A nanobody against an Actinomycetota metallopeptidase family protein

Target sequence: MVDVTPEEFEELVADALDEVPPDLLDLLDNVVFLVEDEAPADDPDLLGLYEGIPQTERDAGWGLANLPDTIRLFRGPLTRMCEDREDLREEVVITVVHEIAHHFGIDEQALHDLGWG

Starting nanobody, numbered sequentially like the target: QVQLVESGGGLVQAGGSLRLSCAASGRTNSIRGMGWFRQAPGKEREIVGAIRLLLPSAYYADSVRGRVTISRDYAQNTVYLQMNSLKPEDTAVYYCAAIYRLSSRAIRRIEGYQYWGQGTQVTVSS

This is the structural model for those sequences.
């Protein structure tokens, strides 16, 4: 288990995003990353989660902004499974790649062709 | 390529407020950070503040901390600089700039910015 503050974790995630293949990150359109302290109580070991914004909230026409989708990364589960900061950074990169690939239905060969692996 | 267009500059009295806009167009999905810089006559261009776009956070220079806020309109690829409690020493040409693809930590340094707008004049009278 590695000990990082929320602020240190956010900086580590920022660094990890620079290690994700640029062509993979470029698939994201109107998506942001967020960090959270803990995963949902019903899935406490969850490392990351893609969440879309319901179209009905976007189409309400009542002054609502066109809010982005989110990819959440959970500090608690990630730090508990890692031994040090280097291990944590690597695991964050893997989690990000996994969430993007899963969302877009990208298999392992296509990930390799985009520069992963 | 990315194009940046600033707007919203003008003349304002000391103590007043002004909101600058920076509209980005082109290959905007690859922008990782956006910053506001300013250059007063006879001085070097300096950072005012910046944001990361993928993992949102903001940085503000000490000279403006507490008086400015950077915000983003996700639908329009536009970043705003809200300036309050303006002083005559805030008089400068204000520039919007963007970081392409790399270096989430580079948002604080002018050397990391690859795309620049043409600037908008802000003049604060006493």
């Amino acid at each position: 288990m590695v000990d990082v503050t929320p602020e240190e974790f956010e900086e580590l995630v920022a660094d990890a995003l620079d290690e994700v293949p640029p062509d993979l990150l470029d698939l994201l359109d109107n998506v942001v990353f967020l960090v959270e302290d803990e995963a949902p109580a019903d899935d406490p070991d969850l490392l990351g989660l893609y969440e879309g914004i319901p179209q009905t909230e976007r189409d309400a026409g009542w002054g609502l902004a066109n809010l982005p989708d989110t990819i959440r990364l959970f500090r608690g589960p990630l730090t508990r499974m890692c031994e040090d900061r280097e291990d944590l950074r690597e695991e964050v990169v893997i989690t990000v790649v996994h969430e993007i690939a899963h969302h877009f239905g990208i298999d392992e060969q296509a990930l390799h062709d985009l520069g992963w692996g | 390529q990315v194009q940046l267009v600033e707007s919203g500059g003008g003349l304002v009295q000391a103590g007043g407020s002004l909101r600058l806009s920076c509209a980005a167009s082109g290959r905007t999905n690859s922008i990782r950070g956006m910053g506001w810089f300013r250059q007063a006559p006879g001085k070097e261009r300096e950072i005012v503040g910046a944001i990361r776009l993928l993992l949102p956070s903001a940085y503000y220079a000490d000279s403006v901390r507490g008086r400015v806020t950077i915000s983003r309109d996700y639908a329009q690829n536009t970043v705003y600089l809200q300036m309050n409690s303006l002083k005559p020493e805030d008089t400068a040409v204000y520039y919007c700039a963007a970081i392409y693809r790399l270096s989430s930590r580079a948002i604080r340094r002018i050397e990391g910015y690859q795309y620049w707008g043409q600037g908008t004049q802000v003049t604060v009278s006493s």

All structures and effects on binding below were computed, and none was measured.

1. Where Pro56Leu, Ile99Lys and Arg101Lys were made, predicted affinity fell steeply from that of the starting design, our reference. Pro56 had rested against target Val32, and Arg101 had lain on target Pro22 while pairing with Asp23 and Asp26; Ile99 had no steady contact. The mutant could not be placed reliably, and no single mutation could be blamed.

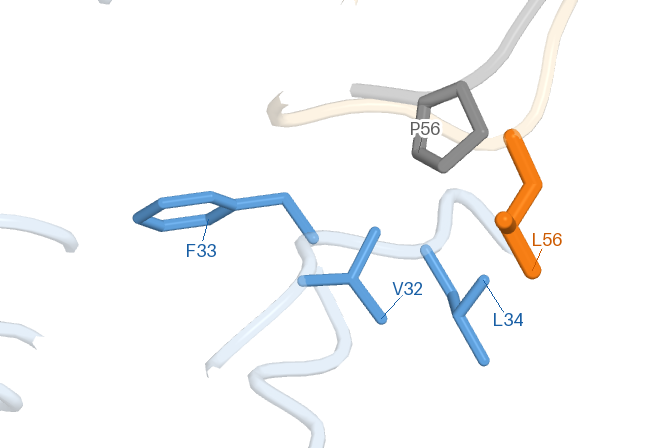
Pro56Leu near target Val32, Phe33 and Leu34, with the old side chain gray, the new one orange and target residues blue. The close-ups each come from a single predicted structure, whose polar contacts are dashed; the description keeps to bonds found in a majority of the models.

2. In the Ser104Asn mutant, the modelled interaction was greatly weakened. Ser104 had hydrogen-bonded to target Asp18 through both backbone and side chain. Asparagine is polar too, but its longer amide may not have fitted that geometry, and no clear binding mode emerged.

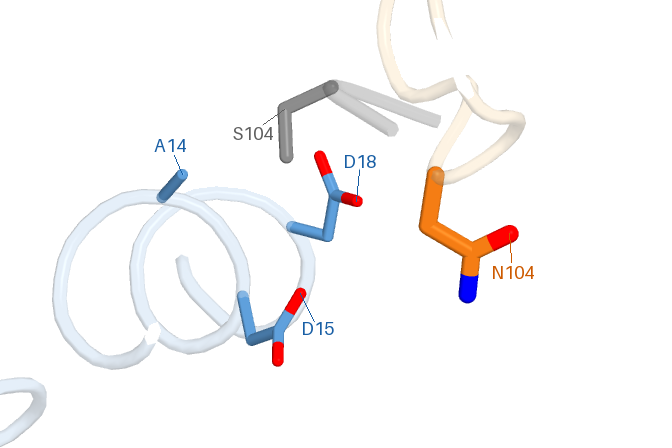
Ser104Asn overlaid on the reference pose, near target Ala14, Asp15 and Asp18.

3. For Ser30Asn, Leu55Val and Pro56Ser, the direction of predicted binding was sharply downward. Ser30 had hydrogen-bonded to target Asp26, while in CDR2 Leu55 had nestled among target Glu10, Val13, Ala14 and Phe33. Trimming Leu55 and Pro56 plausibly cost hydrophobic contact, although the mutant's placement was too uncertain to tell.

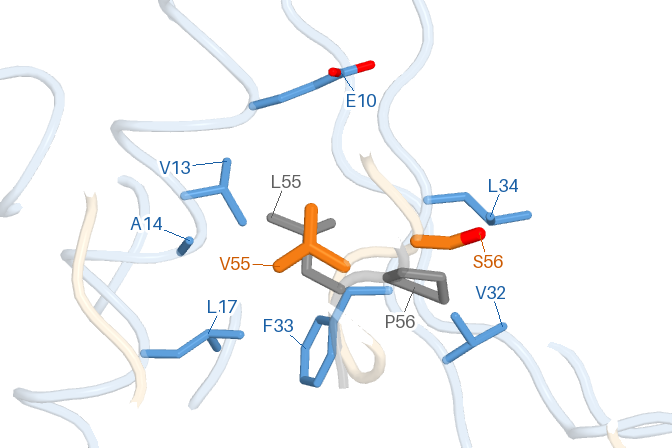
Leu55Val and Pro56Ser near target Val13, Ala14, Val32 and Phe33.

4. Ser57Phe appeared to compromise predicted binding severely. Ser57 had only grazed target Glu10, so lost contacts hardly explained the lack of a settled pose. Perhaps a large nonpolar ring was unwelcome beside that carboxylate.

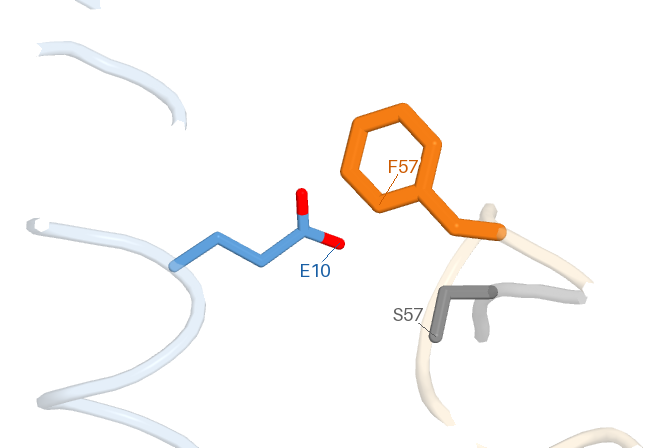
Ser57Phe overlaid on the reference pose, beside target Glu10.

5. The Arg32Gly, Arg52Tyr mutant was expected to bind far less tightly than the reference. Arg32 had leaned on target Leu25 and formed a salt bridge with Asp26; Arg52 had done likewise with target Ala14 and Glu10. Removing both positive charges probably suited this acidic surface poorly, and no dependable complex formed.

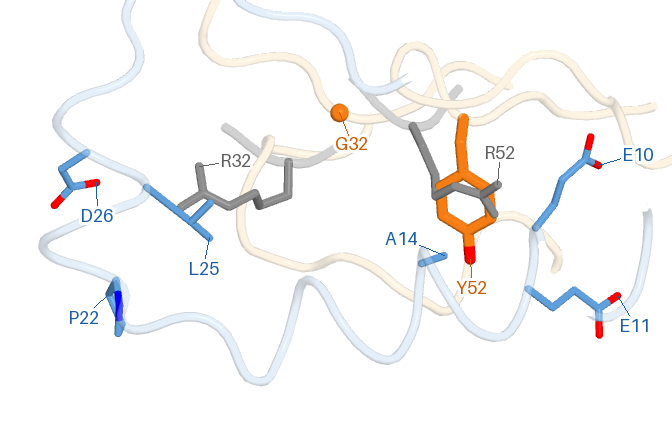
Arg32Gly and Arg52Tyr near target Glu10, Ala14, Leu25 and Asp26.

6. With Leu55Val and Arg101Lys installed, the nanobody was predicted to be a much inferior binder, with no trustworthy orientation. Both mutations looked conservative, but valine reaches less far toward target Val13 and Phe33, and lysine lacks the broad guanidinium that had engaged target Asp23 and Asp26. Either could have mattered.

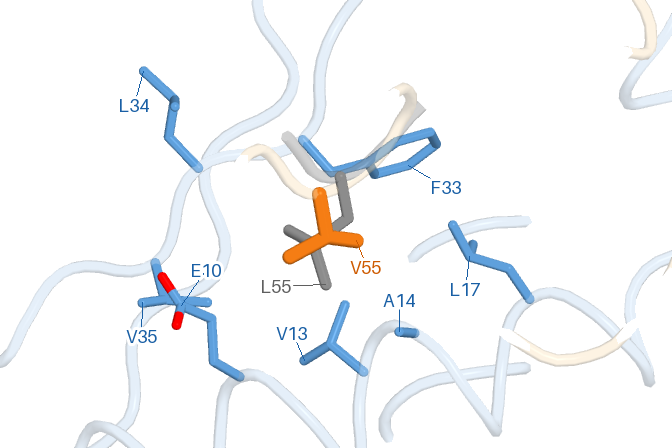
Leu55Val near target Glu10, Val13, Ala14 and Phe33.

7. Where Leu55Val and Ser103Glu were combined, computed affinity dropped heavily. Ser103 had made a backbone hydrogen bond to target Asp18, so glutamate risked putting like charges together. The pose was unresolved, and the shortened residue 55 remained an equally plausible cause.

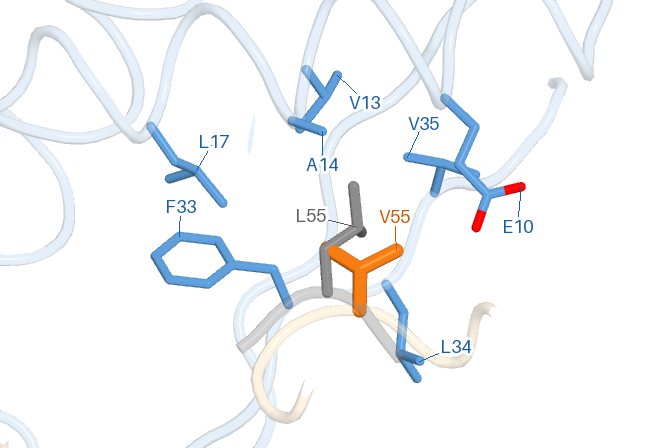
Leu55Val overlaid on the reference pose, near target Val13, Ala14 and Phe33.

8. In the Ser57Ile mutant, the predicted interaction was much weaker, and docking was again uncertain. Like phenylalanine, isoleucine replaced a small hydroxyl near target Glu10 with nonpolar bulk, suggesting that this position needed to stay small or polar.

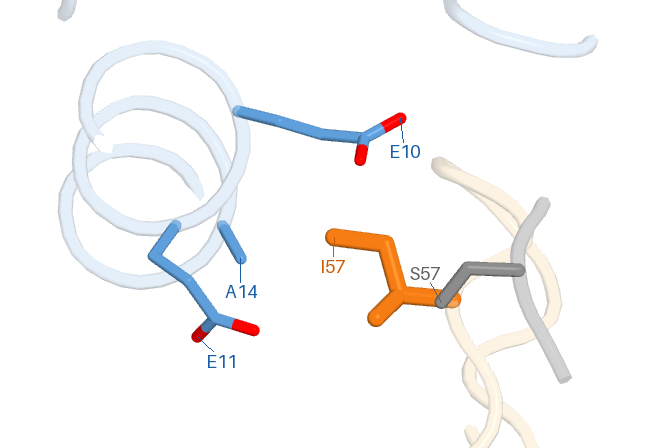
Ser57Ile near target Glu10, Glu11 and Ala14.

9. Arg52Glu, Leu55Asn and Arg101Tyr sent modelled binding steeply downward, leaving no credible pose. Together they reversed the charge facing target Glu10, put an amide against the hydrophobic patch around target Phe33, and removed the partner of target Asp23 and Asp26. Their shares of the loss could not be separated.

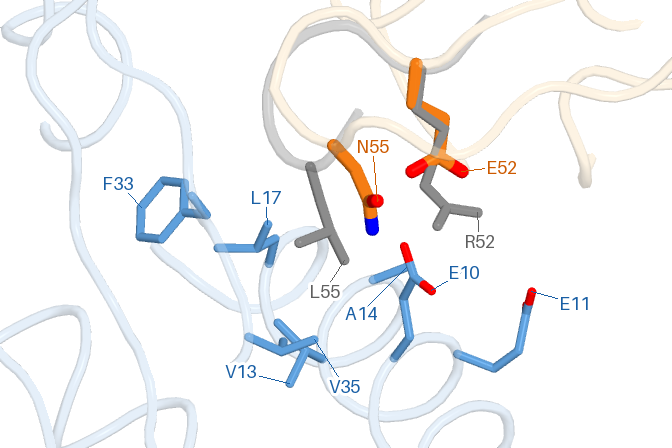
Arg52Glu and Leu55Asn overlaid on the reference pose, near target Glu10, Val13 and Phe33.

10. Arg32Tyr appeared to damage predicted binding badly. Tyrosine might still have covered target Leu25, but could not replace the salt bridge to Asp26. That one CDR1 mutation left the complex ill-defined, which argued for the arginine's importance.

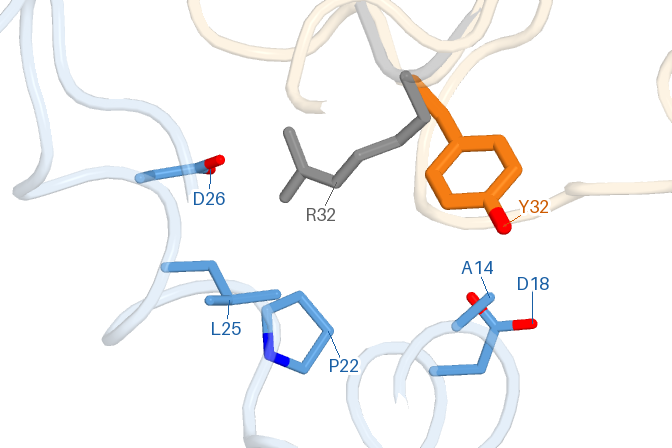
Arg32Tyr overlaid on the reference pose, near target Pro22, Leu25 and Asp26.

11. The Leu54Phe, Leu102Gln mutant was expected to bind more tightly than the reference. Phe54 kept the leucine's contacts with target Leu25 and Phe33, including the main-chain hydrogen bond to Phe33, and also reached Leu28. Whereas Leu102 had merely brushed target Asp18, Gln102 made a backbone hydrogen bond to it and lay against Ala14 and Leu17. Binder Leu55, Arg101 and Ser103 gained contacts with target Leu17, Asp18 and Asp15, respectively. Arg52 lost its salt bridge to target Glu10, and Pro56 and Tyr74 left target Val32. Closer seating on the target helix may have outweighed those losses. This mutant became the reference.

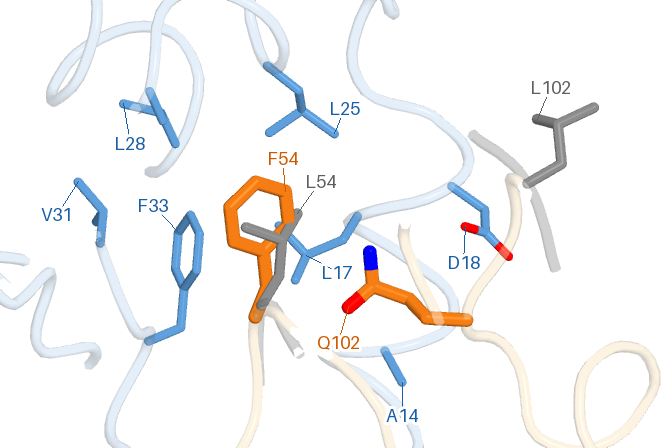
Leu54Phe and Leu102Gln near target Ala14, Leu17, Asp18, Leu25, Leu28 and Phe33.

12. With Ser103Phe and Ser104Tyr installed, the nanobody was predicted to be a far poorer binder. Phe103 kept only the backbone bond to target Asp18, losing the serine's side-chain bond and its contact with Asp15. Tyr104 traded a hydrogen bond to target Glu11 for contacts with Ala14, Leu17 and Asp18. Arg101 regained target Pro22, Asp23 and Asp26, but Leu55 lost target Val13, Leu17 and Phe33. The bulkier CDR3 seemed to have pried CDR2 from its patch.

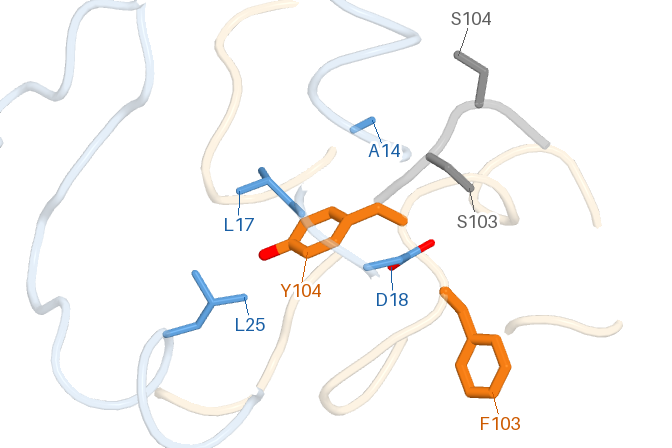
Ser103Phe and Ser104Tyr near target Ala14, Leu17 and Asp18, with the previous binder overlaid on the new pose.

13. Where Leu53Phe was made, predicted affinity climbed. Both side chains only skimmed target Val31, but framework Tyr74 gained a hydrogen bond to target Asp29 and a contact with Asn30. The benefit was probably indirect, perhaps through the shape of CDR2. Phe53 was carried into the new reference.

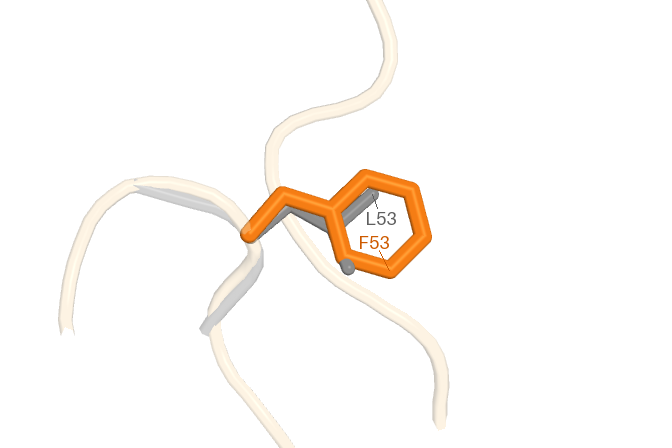
Leu53Phe, with no target residue near enough to be drawn.

14. In the Phe54Leu mutant, the modelled interaction was essentially preserved. Leucine held target Leu25 and Phe33 and the main-chain bond, while the contact with Leu28 went, as did Ser103's with target Asp15. The ring thus seemed dispensable, pointing to Gln102 as the likelier source of the gain in mutant 11. The reference kept Phe54.

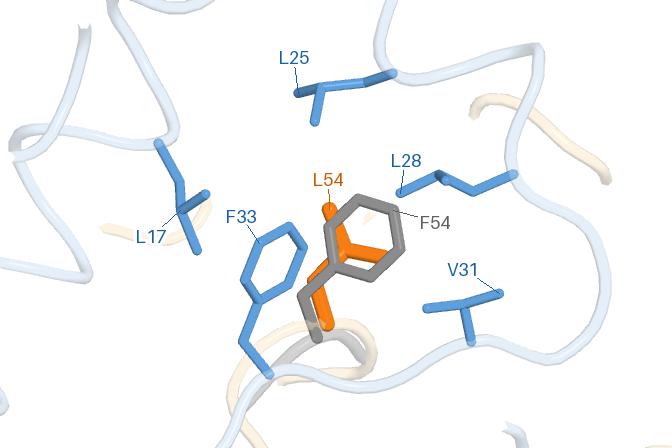
Phe54Leu near target Leu25, Leu28 and Phe33.

15. For Phe54Val, the direction of predicted binding was downward. Valine retained both interactions with target Phe33 but reached neither Leu25 nor Leu28. Tyr74 also lost target Asp29 and Asn30, and Ser103 lost target Asp15. Since leucine had been tolerated, reaching target Leu25 seemed to matter more than reaching Leu28.

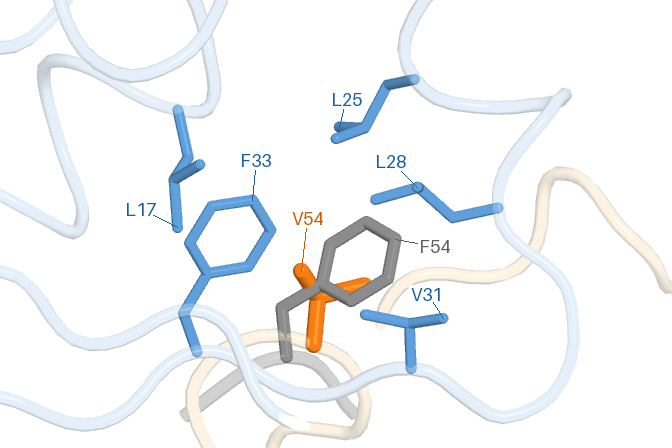
Phe54Val near target Leu25, Leu28 and Phe33.

16. Asn29Tyr, Ser30Ala and Phe54Trp appeared to cut predicted binding drastically, and no convincing pose was found. Asn29 had hydrogen-bonded to the backbone of target Asp26, and Ser30 had also bonded to that residue. Losing these small polar groups, crowding position 54 with an indole, or both could have been responsible.

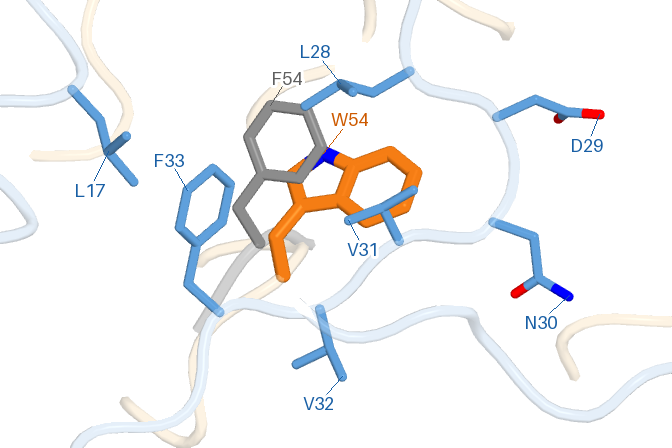
Phe54Trp overlaid on the reference pose, near target Leu17, Leu28, Val31 and Phe33.

17. The Arg32Lys, Phe54Ile, Ser57Ile mutant was expected to bind much less tightly than the reference and could not be docked reliably. Ser57 by now hydrogen-bonded to target Glu10 through backbone and hydroxyl, and isoleucine there had already been costly alone. Lysine facing target Asp26 and a β-branched residue 54 may have added to the loss.

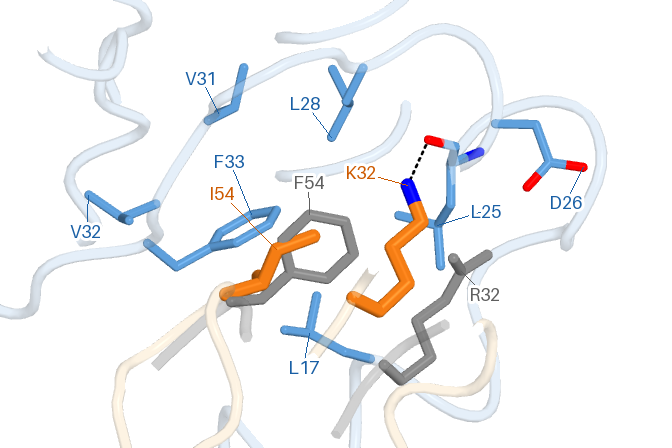
Arg32Lys and Phe54Ile near target Leu25, Asp26, Leu28 and Phe33.

18. With Phe54Leu, Ile107Val and Ile110Glu installed, the nanobody was predicted to be a superior binder. As before, Leu54 held target Leu25 and Phe33 but not Leu28, and Ser103 lost target Asp15. Because Phe54Leu alone had been neutral, the gain presumably involved one or both CDR3 mutations. Neither position touched the target steadily before or after, so the contacts did not explain it. All three mutations were kept.

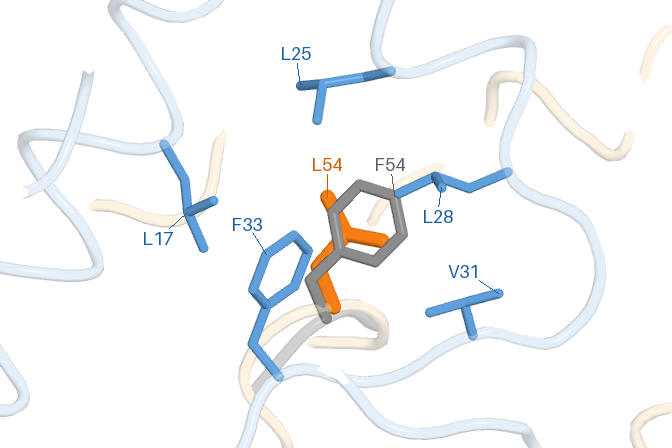
Phe54Leu near target Leu17, Leu25, Leu28 and Phe33.

Mutant 18 was the best design overall, with predicted binding far better than the start and a confidently modelled interface. It differed from the start by Leu53Phe, Leu102Gln, Ile107Val and Ile110Glu.

Final sequence: QVQLVESGGGLVQAGGSLRLSCAASGRTNSIRGMGWFRQAPGKEREIVGAIRFLLPSAYYADSVRGRVTISRDYAQNTVYLQMNSLKPEDTAVYYCAAIYRQSSRAVRREEGYQYWGQGTQVTVSS

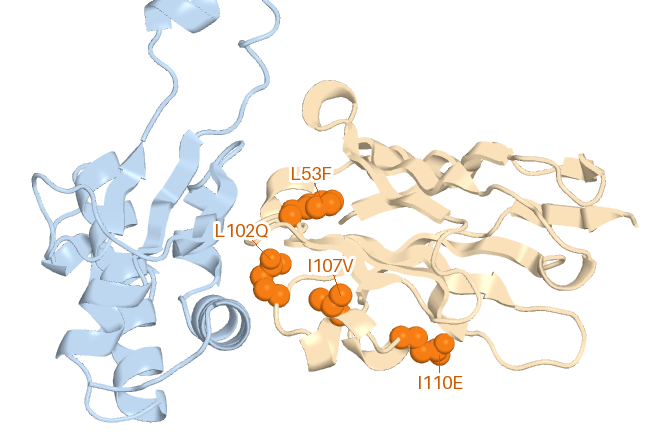
The final complex, with the target pale blue, the binder pale orange and side chains that differ from the start as orange spheres.

The predictions favored a binder that covered the target's hydrophobic patch and met the surrounding acids with arginines and small hydrogen-bond donors. At the center, binder position 54 needed leucine or phenylalanine, long enough to reach target Leu25 while its backbone paired with Phe33. Leu55 covered target Val13, Ala14 and Phe33, Pro56 met target Val32, and Phe53 seemed to help indirectly.

Around that core, the favored design set Arg32 and Ser30 against target Asp26, Arg52 against target Glu10 and Glu11, and Tyr74 against target Asp29 and Asn30. Binder Arg101, Gln102 and Ser103 converged on target Asp18, and Ser104 bonded to target Glu11.

Single mutations argued against tyrosine at binder position 32, valine at 54, nonpolar bulk at 57 and asparagine at 104. Aromatics at 103 and 104 together also fared poorly, as did every mutant that replaced Arg52, Leu55, Pro56 or Arg101, although those positions were only ever changed in combination.